# Substitutions in a nanobody designed against a DUF493 domain-containing protein

The target is a DUF493 domain-containing protein from Deltaproteobacteria.

Target sequence: MYNINGVIVANEKIRHLRYEPLRRRLNEIPYWPHRYLHKVIGKSGELFEKSIADLEVKFPNMKRTQFGKSRNGTYISITFELQADHVDEIISLWLASEEIEDCVKIL

Starting nanobody, numbered sequentially: QVKLEESGGGLVQAGGSLRLSCAASGSTDDIALMGWFRQAPGKEREFVADIDLDDGETYYADSVKGRFTIYRDNYKNTVYLQMNSLKPEDTAVYYCNAYAGGIGPQYWGQGTQVTVSS

Folding the sequences together gives this model.
């Protein structure tokens, strides 16, 4: 495990606090591993697609299970499945998803 | 629990049309998306289309875009899939799906057969 300098660690702690309500709900899951679905909707374009590719590199055990386009082609809907071994993996996925450019919503 | 009931499947000639219906009952207040998947024999289940029940936006797989239209009734308990310009490759069991988002559950119907003859 690698140490992170004080600034990076402080920023991660603040971002993790944002997800404490989600963490509490996830801690109620009685059995692990858990098949977690992560649906990301964004504007069609290179920025969104590159951000999604970067996300997939960070989560190599996550796979796309759906791909859809809105009627006029403006939006892309991608569903991922992560077989999560622990709550922290799901929280990390949400944290990394904050970096997705042109993201509209996550379900 | 949510119960999904599909209807509208059947046999139709290529170029024809069918409309599938999916009625949701039970604890439906938390459902964020409803939609359709299909599965042909020996193949994996694949996404067809869904509709976001909050903002009404619709999403389509490339293979059906422009031919299929998903829409809902005014009360959001029933979604429809209008399937036009049907092709033999559309032959499959079509499953209604409802999804609550986040860590919420998914629900599936029992499926309705669509068969498109050449």
């Amino acid at each position: 495990m690698y140490n992170i300098n004080g600034v990076i660690v402080a920023n991660e702690k603040i971002r993790h606090l944002r997800y404490e309500p989600l963490r509490r709900r996830l801690n109620e899951i009685p059995y692990w591993p858990h098949r977690y679905l992560h649906k990301v909707i964004g504007k069609s374009g290179e920025l969104f697609e590159k951000s999604i590719a970067d996300l997939e590199v960070k989560f190599p055990n996550m796979k796309r299970t759906q791909f859809g386009k809105s009627r006029n082609g403006t939006y892309i809907s991608i569903t991922f499945e992560l077989q999560a071994d622990h709550v922290d993996e799901i929280i990390s996925l949400w944290l990394a998803s904050e970096e997705i450019e042109d993201c509209v919503k996550i379900l | 629990q949510v119960k999904l009931e599909e209807s509208g499947g059947g046999l139709v000639q290529a170029g024809g049309s069918l409309r599938l219906s999916c009625a949701a009952s039970g604890s439906t207040d938390d459902i964020a998306l409803m939609g359709w998947f299909r599965q042909a024999p020996g193949k994996e289940r694949e996404f067809v289309a869904d509709i976001d029940l909050d903002d009404g936006e619709t999403y389509y797989a490339d293979s059906v875009k422009g031919r299929f239209t998903i829409y809902r009734d005014n009360y959001k308990n029933t979604v429809y899939l209008q399937m036009n310009s049907l092709k033999p490759e559309d032959t499959a069991v079509y499953y209604c799906n409802a999804y609550a988002g986040g860590i919420g559950p998914q629900y599936w119907g029992q499926g309705t057969q669509v068969t498109v003859s050449s």

All structures and binding effects described here are computed predictions, not measurements.

## 1. Positions 52 and 99

This mutant has glycine in place of Asp52 and arginine in place of Tyr99. Asp52, in CDR2, forms a salt bridge with target Lys105, while Tyr99, in CDR3, lies against target Leu37 and hydrogen-bonds to its backbone. The pair is predicted to impair binding severely, and no reliable complex emerges. Removing a negative charge and adding a positive one probably suits this lysine-bearing surface poorly.

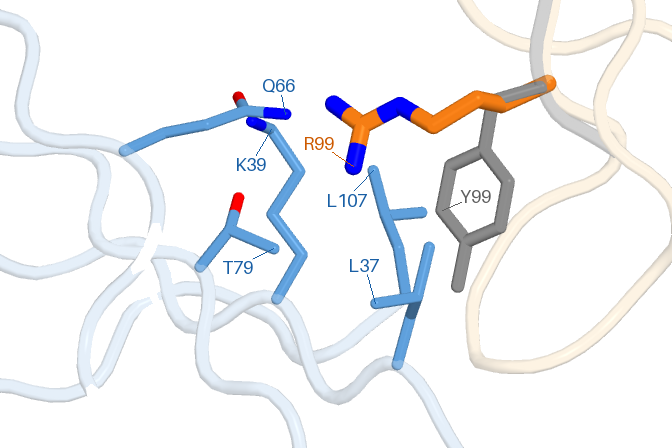
Arginine in place of Tyr99, overlaid on the earlier pose near target Leu37, Lys39 and Leu107, with the old side chain gray, the new one orange and target residues blue. The close-ups each come from a single predicted structure, whose polar contacts are dashed; the text follows the consensus of the predictions, so the two can differ.

## 2. Positions 54 and 106

Tryptophan goes in place of Asp54, which only grazes target Lys105, and arginine in place of Gln106, which rests on target Leu37. The mutant comes out far behind the starting design in the prediction. It has no dependable pose, so added bulk and a more positive charge are only possible causes.

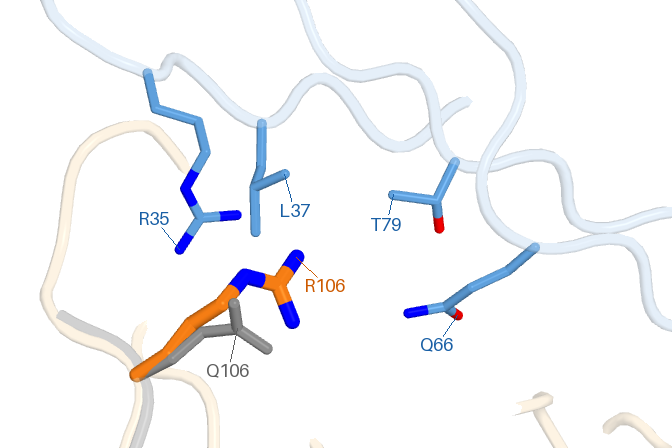
Arginine in place of Gln106, overlaid on the earlier pose near target Arg35 and Leu37.

## 3. Positions 58 and 106

The substitutions are histidine in place of Thr58, at the fringe of target Lys69, Ser70 and Arg71, and tryptophan in place of Gln106, beside target Leu37. Predicted binding is again greatly impaired, with the nanobody's placement uncertain. Both large replacements for Gln106 accompany losses, which may indicate limited room, although neither is tested alone.

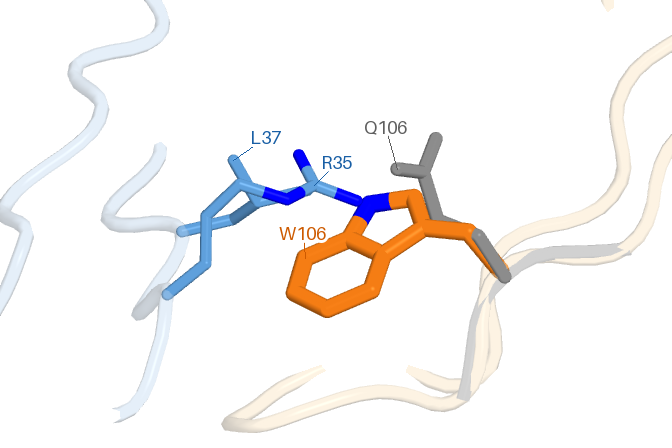
Tryptophan in place of Gln106, overlaid on the earlier pose near target Arg35 and Leu37.

## 4. Positions 59 and 102

Phenylalanine in place of Tyr59 is combined with arginine in place of Gly102. Tyr59, in CDR2, covers target Ile41, Gly68, Lys69, Ser70, Tyr75 and Ser77; Gly102, in CDR3, skims target Tyr36, Leu37 and Leu107. The prediction is essentially unchanged, and the starting design remains the running best. Phe59 covers the same patch plus target Ile76, suggesting that the ring matters more than the hydroxyl. Arg102 reaches target Leu22 and Trp94 without net benefit.

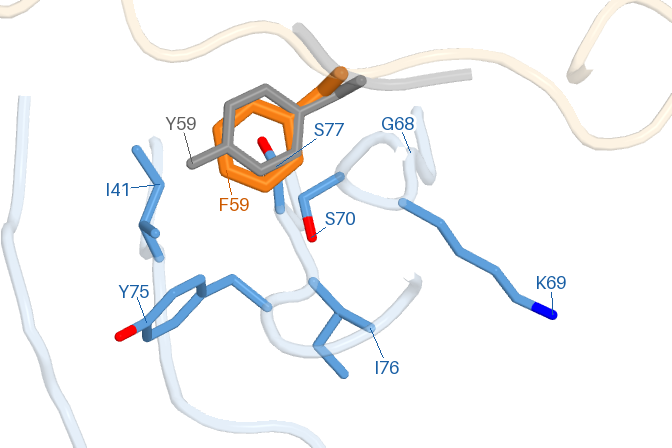
Phenylalanine in place of Tyr59, with target Ile41, Gly68 to Ser70 and Tyr75 to Ser77.

## 5. Positions 29 and 33

In CDR1, serine goes in place of Asp29, which has no persistent target contact, and phenylalanine in place of Leu33, which touches target Lys39 and Leu107. Together they are predicted to improve binding, and both carry forward into the new running best. Phe33 additionally reaches target Ile41, binder Asp50 gains a hydrogen bond to target Gln66, and binder Tyr99 meets target Lys39. Fuller nonpolar packing could explain the gain, but an indirect effect of Ser29, which makes no lasting contact, is also possible.

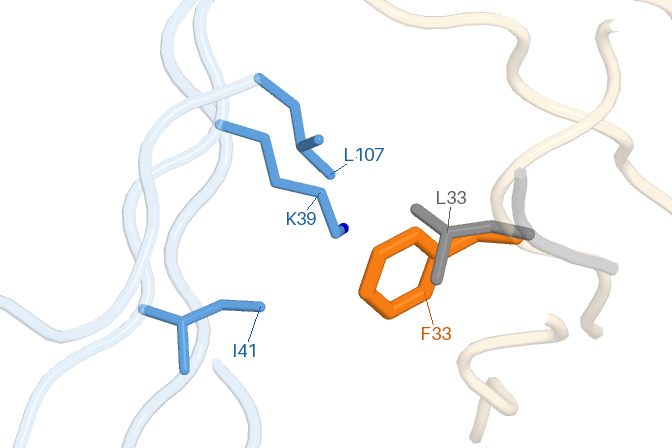
Phenylalanine in place of Leu33, with target Lys39, Ile41 and Leu107.

## 6. Positions 102 and 103

This CDR3 mutant carries serine in place of Gly102, loosely adjacent to target Tyr36, and valine in place of Ile103, which leans on the target's helical Arg25 and Leu26. It falls far behind the running best in the prediction and yields no trustworthy pose. Valine may be too short to reach the helix, or serine may alter the loop's shape.

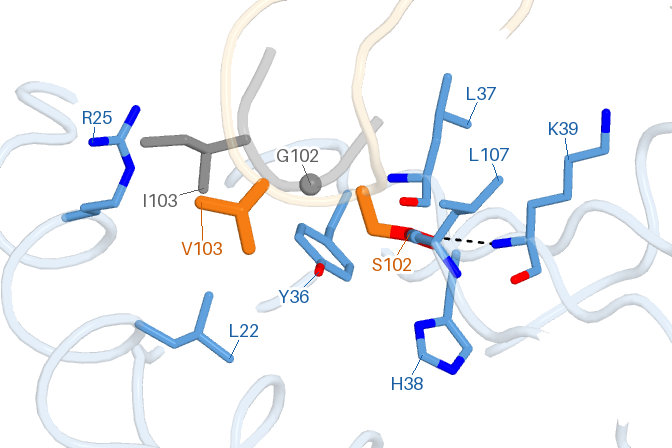
Serine in place of Gly102 and valine in place of Ile103, with target Leu22, Arg25, Tyr36 and Leu37.

## 7. Positions 59 and 101

Glutamine in place of Tyr59 removes the ring from the patch around target Ile41 and Tyr75, and tyrosine in place of Gly101 adds one where the binder brushes target Leu107. A large impairment of binding is predicted, without a well-defined complex. A flexible amide is probably a poor stand-in for the flat ring, and Tyr101 may also crowd CDR3.

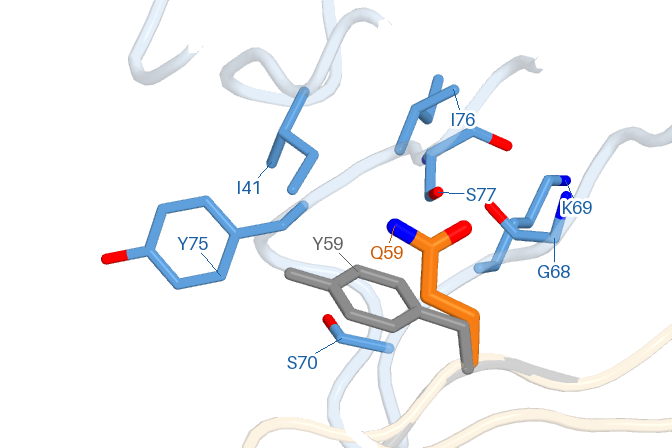
Glutamine in place of Tyr59, overlaid on the earlier pose near target Ile41, Lys69 and Tyr75.

## 8. Positions 33 and 105

Leucine returns in place of Phe33, which contacts target Lys39, Ile41 and Leu107, and valine goes in place of Pro105, a CDR3 residue with no stable target contact. The mutant comes out ahead in the prediction and becomes the running best, carrying Ser29, Leu33 and Val105.

Leu33 retains only target Lys39, Val105 just reaches target His34, and binder Ile103 leaves target Leu26. However, the backbones of binder Gly102 and Gly104 now hydrogen-bond to target Tyr36 and Leu37 respectively, and binder Asp30 forms a salt bridge with target Arg25. Removing proline's constraint plausibly lets CDR3 settle along the target strand, although neither substitution is isolated.

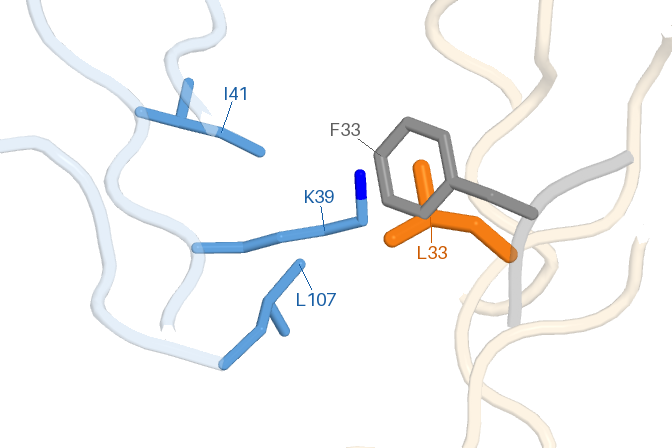
Leucine in place of Phe33, with target Lys39, Ile41 and Leu107.

## 9. Positions 59 and 103

Here glycine is in place of Tyr59, the ring beside target Gly68 to Ser70, and proline in place of Ile103, which touches target Arg25. The substitutions are predicted to impair binding heavily. The pose shifts: Gly59 scarcely reaches target Arg71, and binder Phe47 leaves target Gln66 to Gly68 for Lys69. A backbone hydrogen bond from Pro103 to target His34 does not compensate, probably because so much side-chain packing is lost.

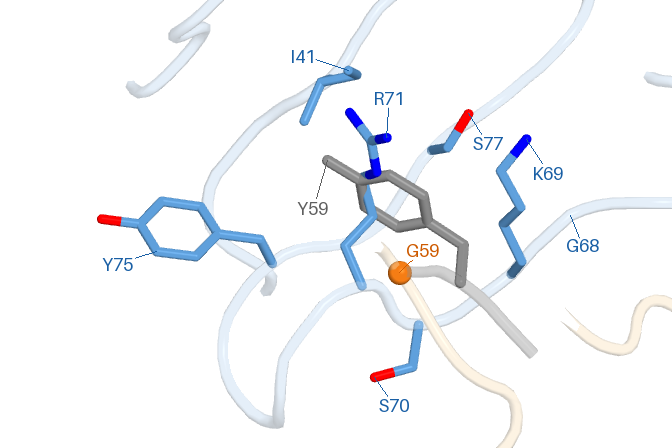
Glycine in place of Tyr59, with target Ile41, Gly68 to Arg71 and Tyr75.

## 10. Positions 57 and 102

The mutant pairs tryptophan in place of Glu57, which lies against target Ser70 and Tyr75, with leucine in place of Gly102, whose backbone bonds to target Tyr36. It comes out behind in the prediction. Leu102 keeps that bond and adds target Leu22 and Trp94, but Trp57 loses target Ser70, as does binder Lys65. Since arginine is accommodated at position 102, the disturbance around Ser70 seems the likelier cause.

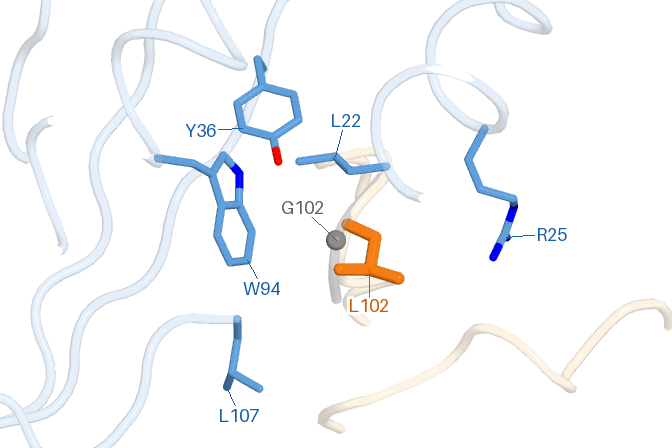
Leucine in place of Gly102, with target Leu22, Tyr36 and Trp94.

## 11. Positions 50 and 59

Asparagine goes in place of Asp50, the hydrogen-bond partner of target Gln66, and lysine in place of Tyr59, next to target Ile41 and Lys69. Binding is predicted to be strongly impaired, and no credible arrangement is found. Lysine lacks the ring and brings positive charge toward target Lys69, a plausible mismatch that losing an acid may compound.

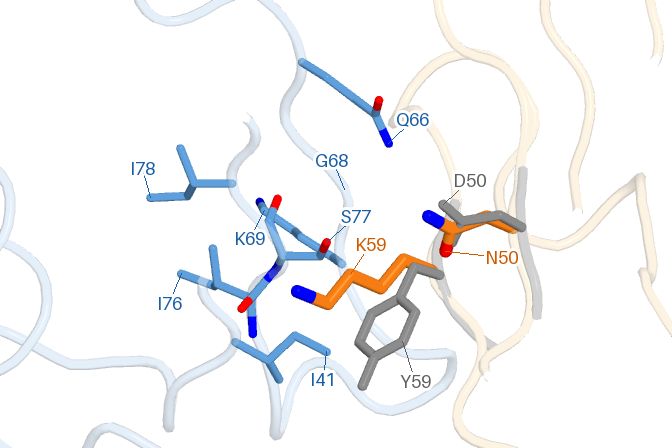
Asparagine in place of Asp50 and lysine in place of Tyr59, overlaid on the earlier pose near target Ile41, Gln66 and Lys69.

## 12. Positions 59 and 104

Tryptophan in place of Tyr59, over target Gly68 and its neighbors, accompanies phenylalanine in place of Gly104, which pairs backbone to backbone with target Leu37. The prediction puts this mutant behind the running best. Trp59 keeps most of the patch, while Phe104 contacts target Leu22, Arg25, Leu26, Ile29 and Tyr36 and bonds to His34 instead of Leu37. The bond between binder Asp50 and target Gln66 and the bridge between binder Asp30 and target Arg25 disappear, suggesting that the extra packing displaces useful polar interactions.

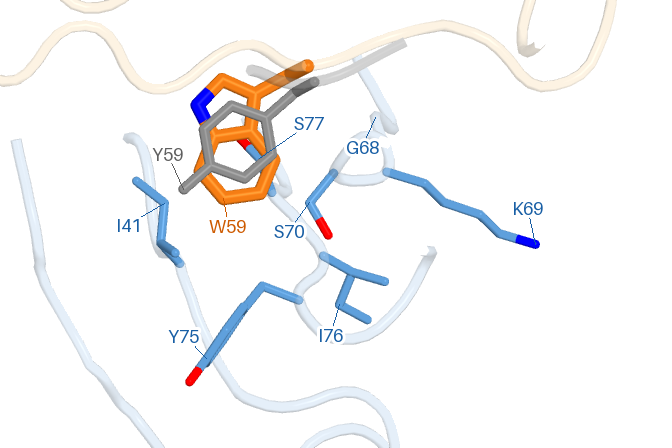
Tryptophan in place of Tyr59, with target Ile41, Gly68 to Ser70 and Tyr75 to Ser77.

## 13. Positions 57 and 103

The substitutions are alanine in place of Glu57, a neighbor of target Ser70 and Tyr75, and phenylalanine in place of Ile103, beside target Arg25. They are predicted to impair binding greatly. Ala57 makes no lasting contact, and although Phe103 touches target Arg25 and Glu28, the hydrogen bonds to target Tyr36 and Gln66 are lost. Both the shortened side chain and a displaced CDR3 may contribute.

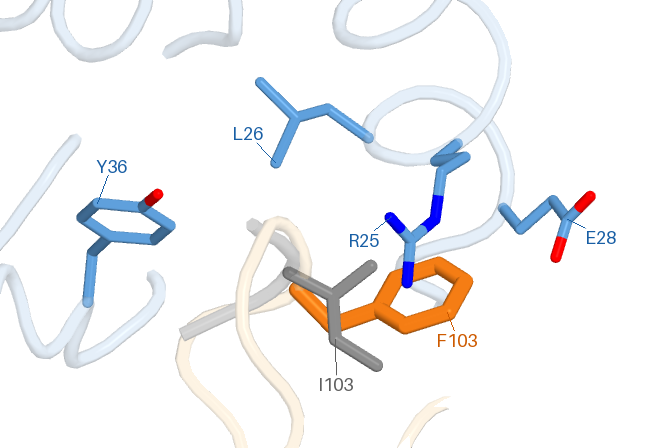
Phenylalanine in place of Ile103, with target Arg25, Leu26, Glu28 and Tyr36.

## 14. Positions 33 and 50

Histidine goes in place of Leu33, which touches target Lys39, and serine in place of Asp50, which bonds to target Gln66. Predicted binding stays about level, and neither is retained. His33 keeps the Lys39 contact, while Ser50 only grazes Gln66. Binder Tyr99 gains a hydrogen bond to the backbone of target Lys39, perhaps offsetting losses that include the salt bridge between binder Asp62 and target Lys69.

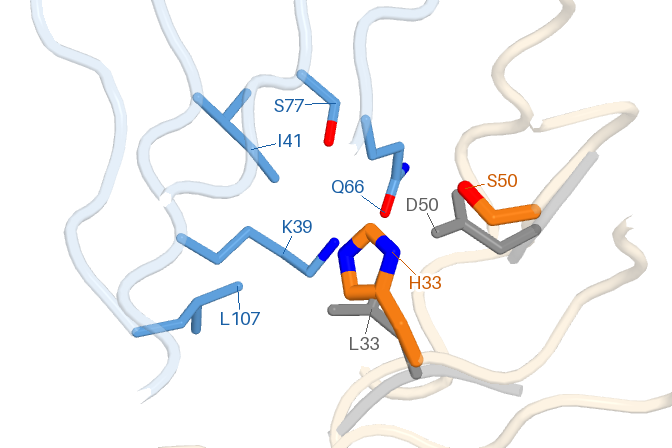
Histidine in place of Leu33 and serine in place of Asp50, with target Lys39, Ile41 and Gln66.

## 15. Positions 55 and 99

This mutant has glutamate in place of Asp55, a salt-bridge partner of target Lys105, and serine in place of Tyr99. The tyrosine now lies against target Leu37, Lys39 and Leu107 and hydrogen-bonds to the backbones of both leucines. The mutant comes out far behind in the prediction. Neither new residue holds a target contact: serine is probably too short, and glutamate may have the right charge at the wrong length.

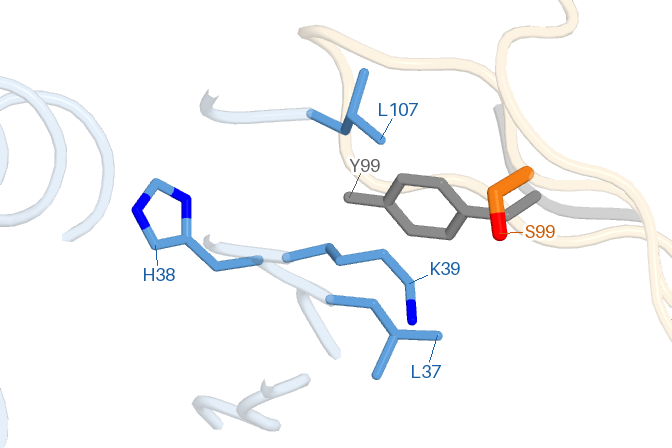
Serine in place of Tyr99, with target Leu37, His38, Lys39 and Leu107.

## 16. Positions 58 and 105

Proline in place of Thr58, near target Lys69 to Arg71, is tested with isoleucine in place of Val105, near target His34. No appreciable change in binding is predicted, so the running best stands. Both new residues touch the same sites just as lightly, and their peripheral location probably explains the tolerance.

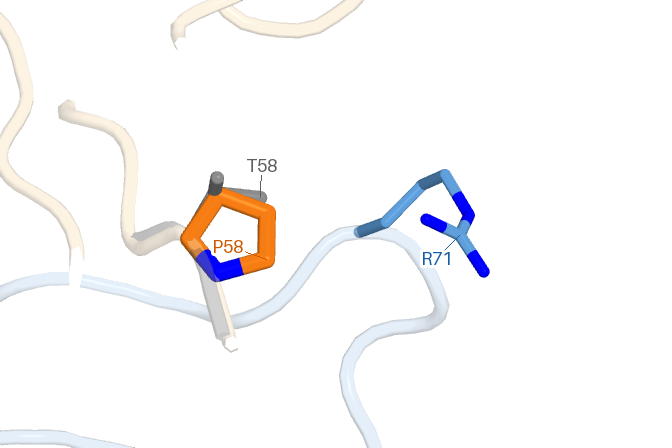
Proline in place of Thr58, with target Arg71.

## 17. Positions 99 and 104

Tryptophan goes in place of both Tyr99 and Gly104, each of which hydrogen-bonds to the backbone of target Leu37. The predicted result is a severe impairment of binding, with no convincing pose. Tryptophan lacks tyrosine's hydroxyl, and the bulky rings may keep CDR3 away from the strand.

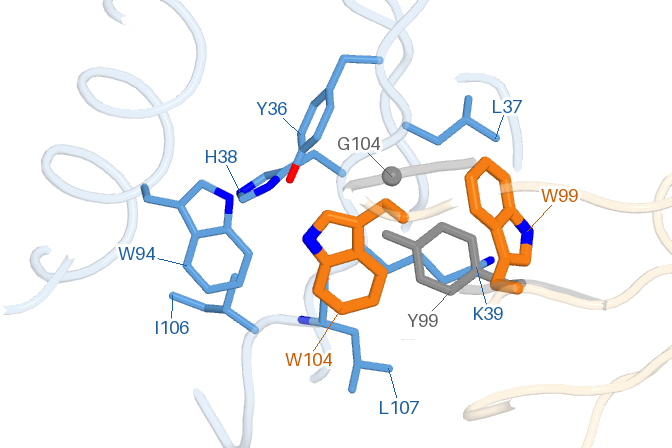
Tryptophan in place of Tyr99 and Gly104, overlaid on the earlier pose near target Tyr36 to Lys39 and Leu107.

## 18. Positions 99 and 104

The same partners of target Leu37 are changed, with histidine in place of Tyr99 and leucine in place of Gly104. In the prediction, this mutant trails the running best by a wide margin. His99 hardly reaches Leu37, and Leu104 touches target Tyr36 and Leu37 without glycine's backbone bond. Nonpolar contact apparently cannot replace the lost hydrogen bonds.

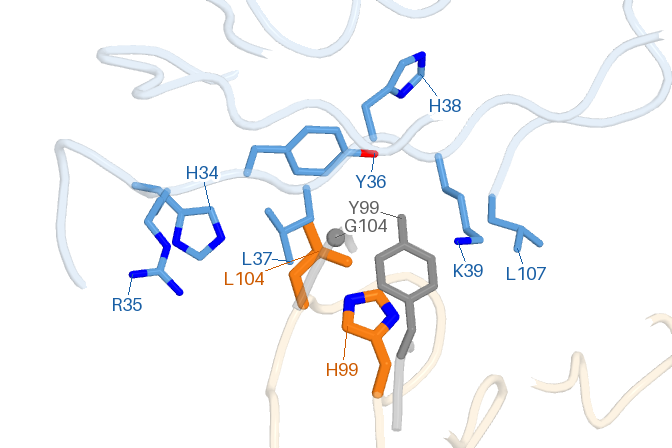
Histidine in place of Tyr99 and leucine in place of Gly104, with target His34 to Lys39 and Leu107.

## 19. Positions 99 and 104

Glutamate in place of Tyr99, which spans target Leu37, Lys39 and Leu107, joins leucine in place of Gly104, the backbone partner of target Leu37. This pair is predicted to impair binding drastically and leaves the pose unresolved. Charge complementary to Lys39 seems insufficient without the ring, although Leu104 may share responsibility.

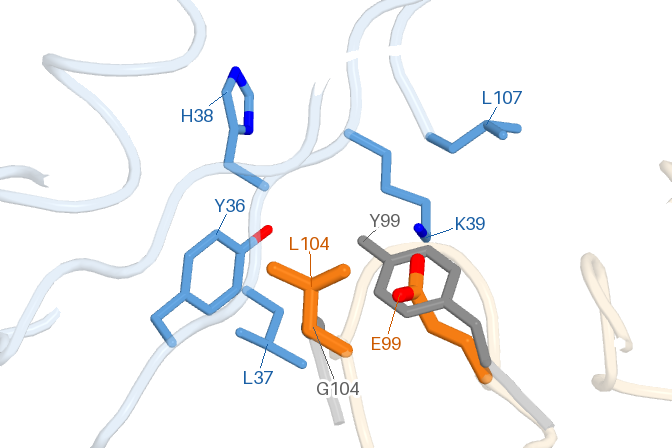
Glutamate in place of Tyr99 and leucine in place of Gly104, overlaid on the earlier pose near target Leu37, Lys39 and Leu107.

## Final design and interface requirements

The best design overall is mutant 8, with serine in place of Asp29 and valine in place of Pro105. It comes out far ahead of the starting design in the prediction, with a confidently modelled interface.

Final sequence: QVKLEESGGGLVQAGGSLRLSCAASGSTSDIALMGWFRQAPGKEREFVADIDLDDGETYYADSVKGRFTIYRDNYKNTVYLQMNSLKPEDTAVYYCNAYAGGIGVQYWGQGTQVTVSS

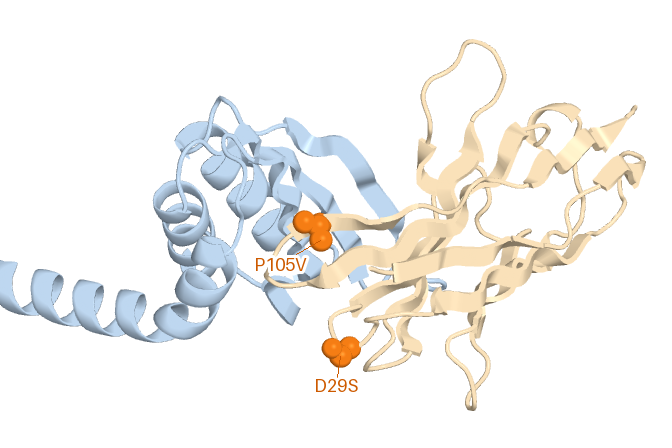
The final complex, with the target pale blue, the binder pale orange and side chains that differ from the start as orange spheres.

Because the substitutions come in pairs, individual preferences are inferred. The predictions favor a CDR3 that hydrogen-bonds along target Tyr36 and Leu37, with tyrosine at binder position 99, glycine at 104 and isoleucine at 103 against target Arg25. Valine or isoleucine suits position 105, probably by freeing the loop from proline's constraint. Binder position 59 is best served by tyrosine or phenylalanine over target Ile41, Gly68 to Ser70 and Tyr75, flanked by binder Phe47 and Glu57.

The predictions also favor keeping binder Asp52 and Asp55 opposite target Lys105, with binder Asp30 facing target Arg25. Binder positions 33 and 50 appear more forgiving. They disfavor replacing binder Tyr99 or Ile103, removing the ring at 59, and adding bulk at 104 or 106. Extra packing against the target's helices brings no predicted gain in these mutants, so preserving the backbone hydrogen bonds takes priority.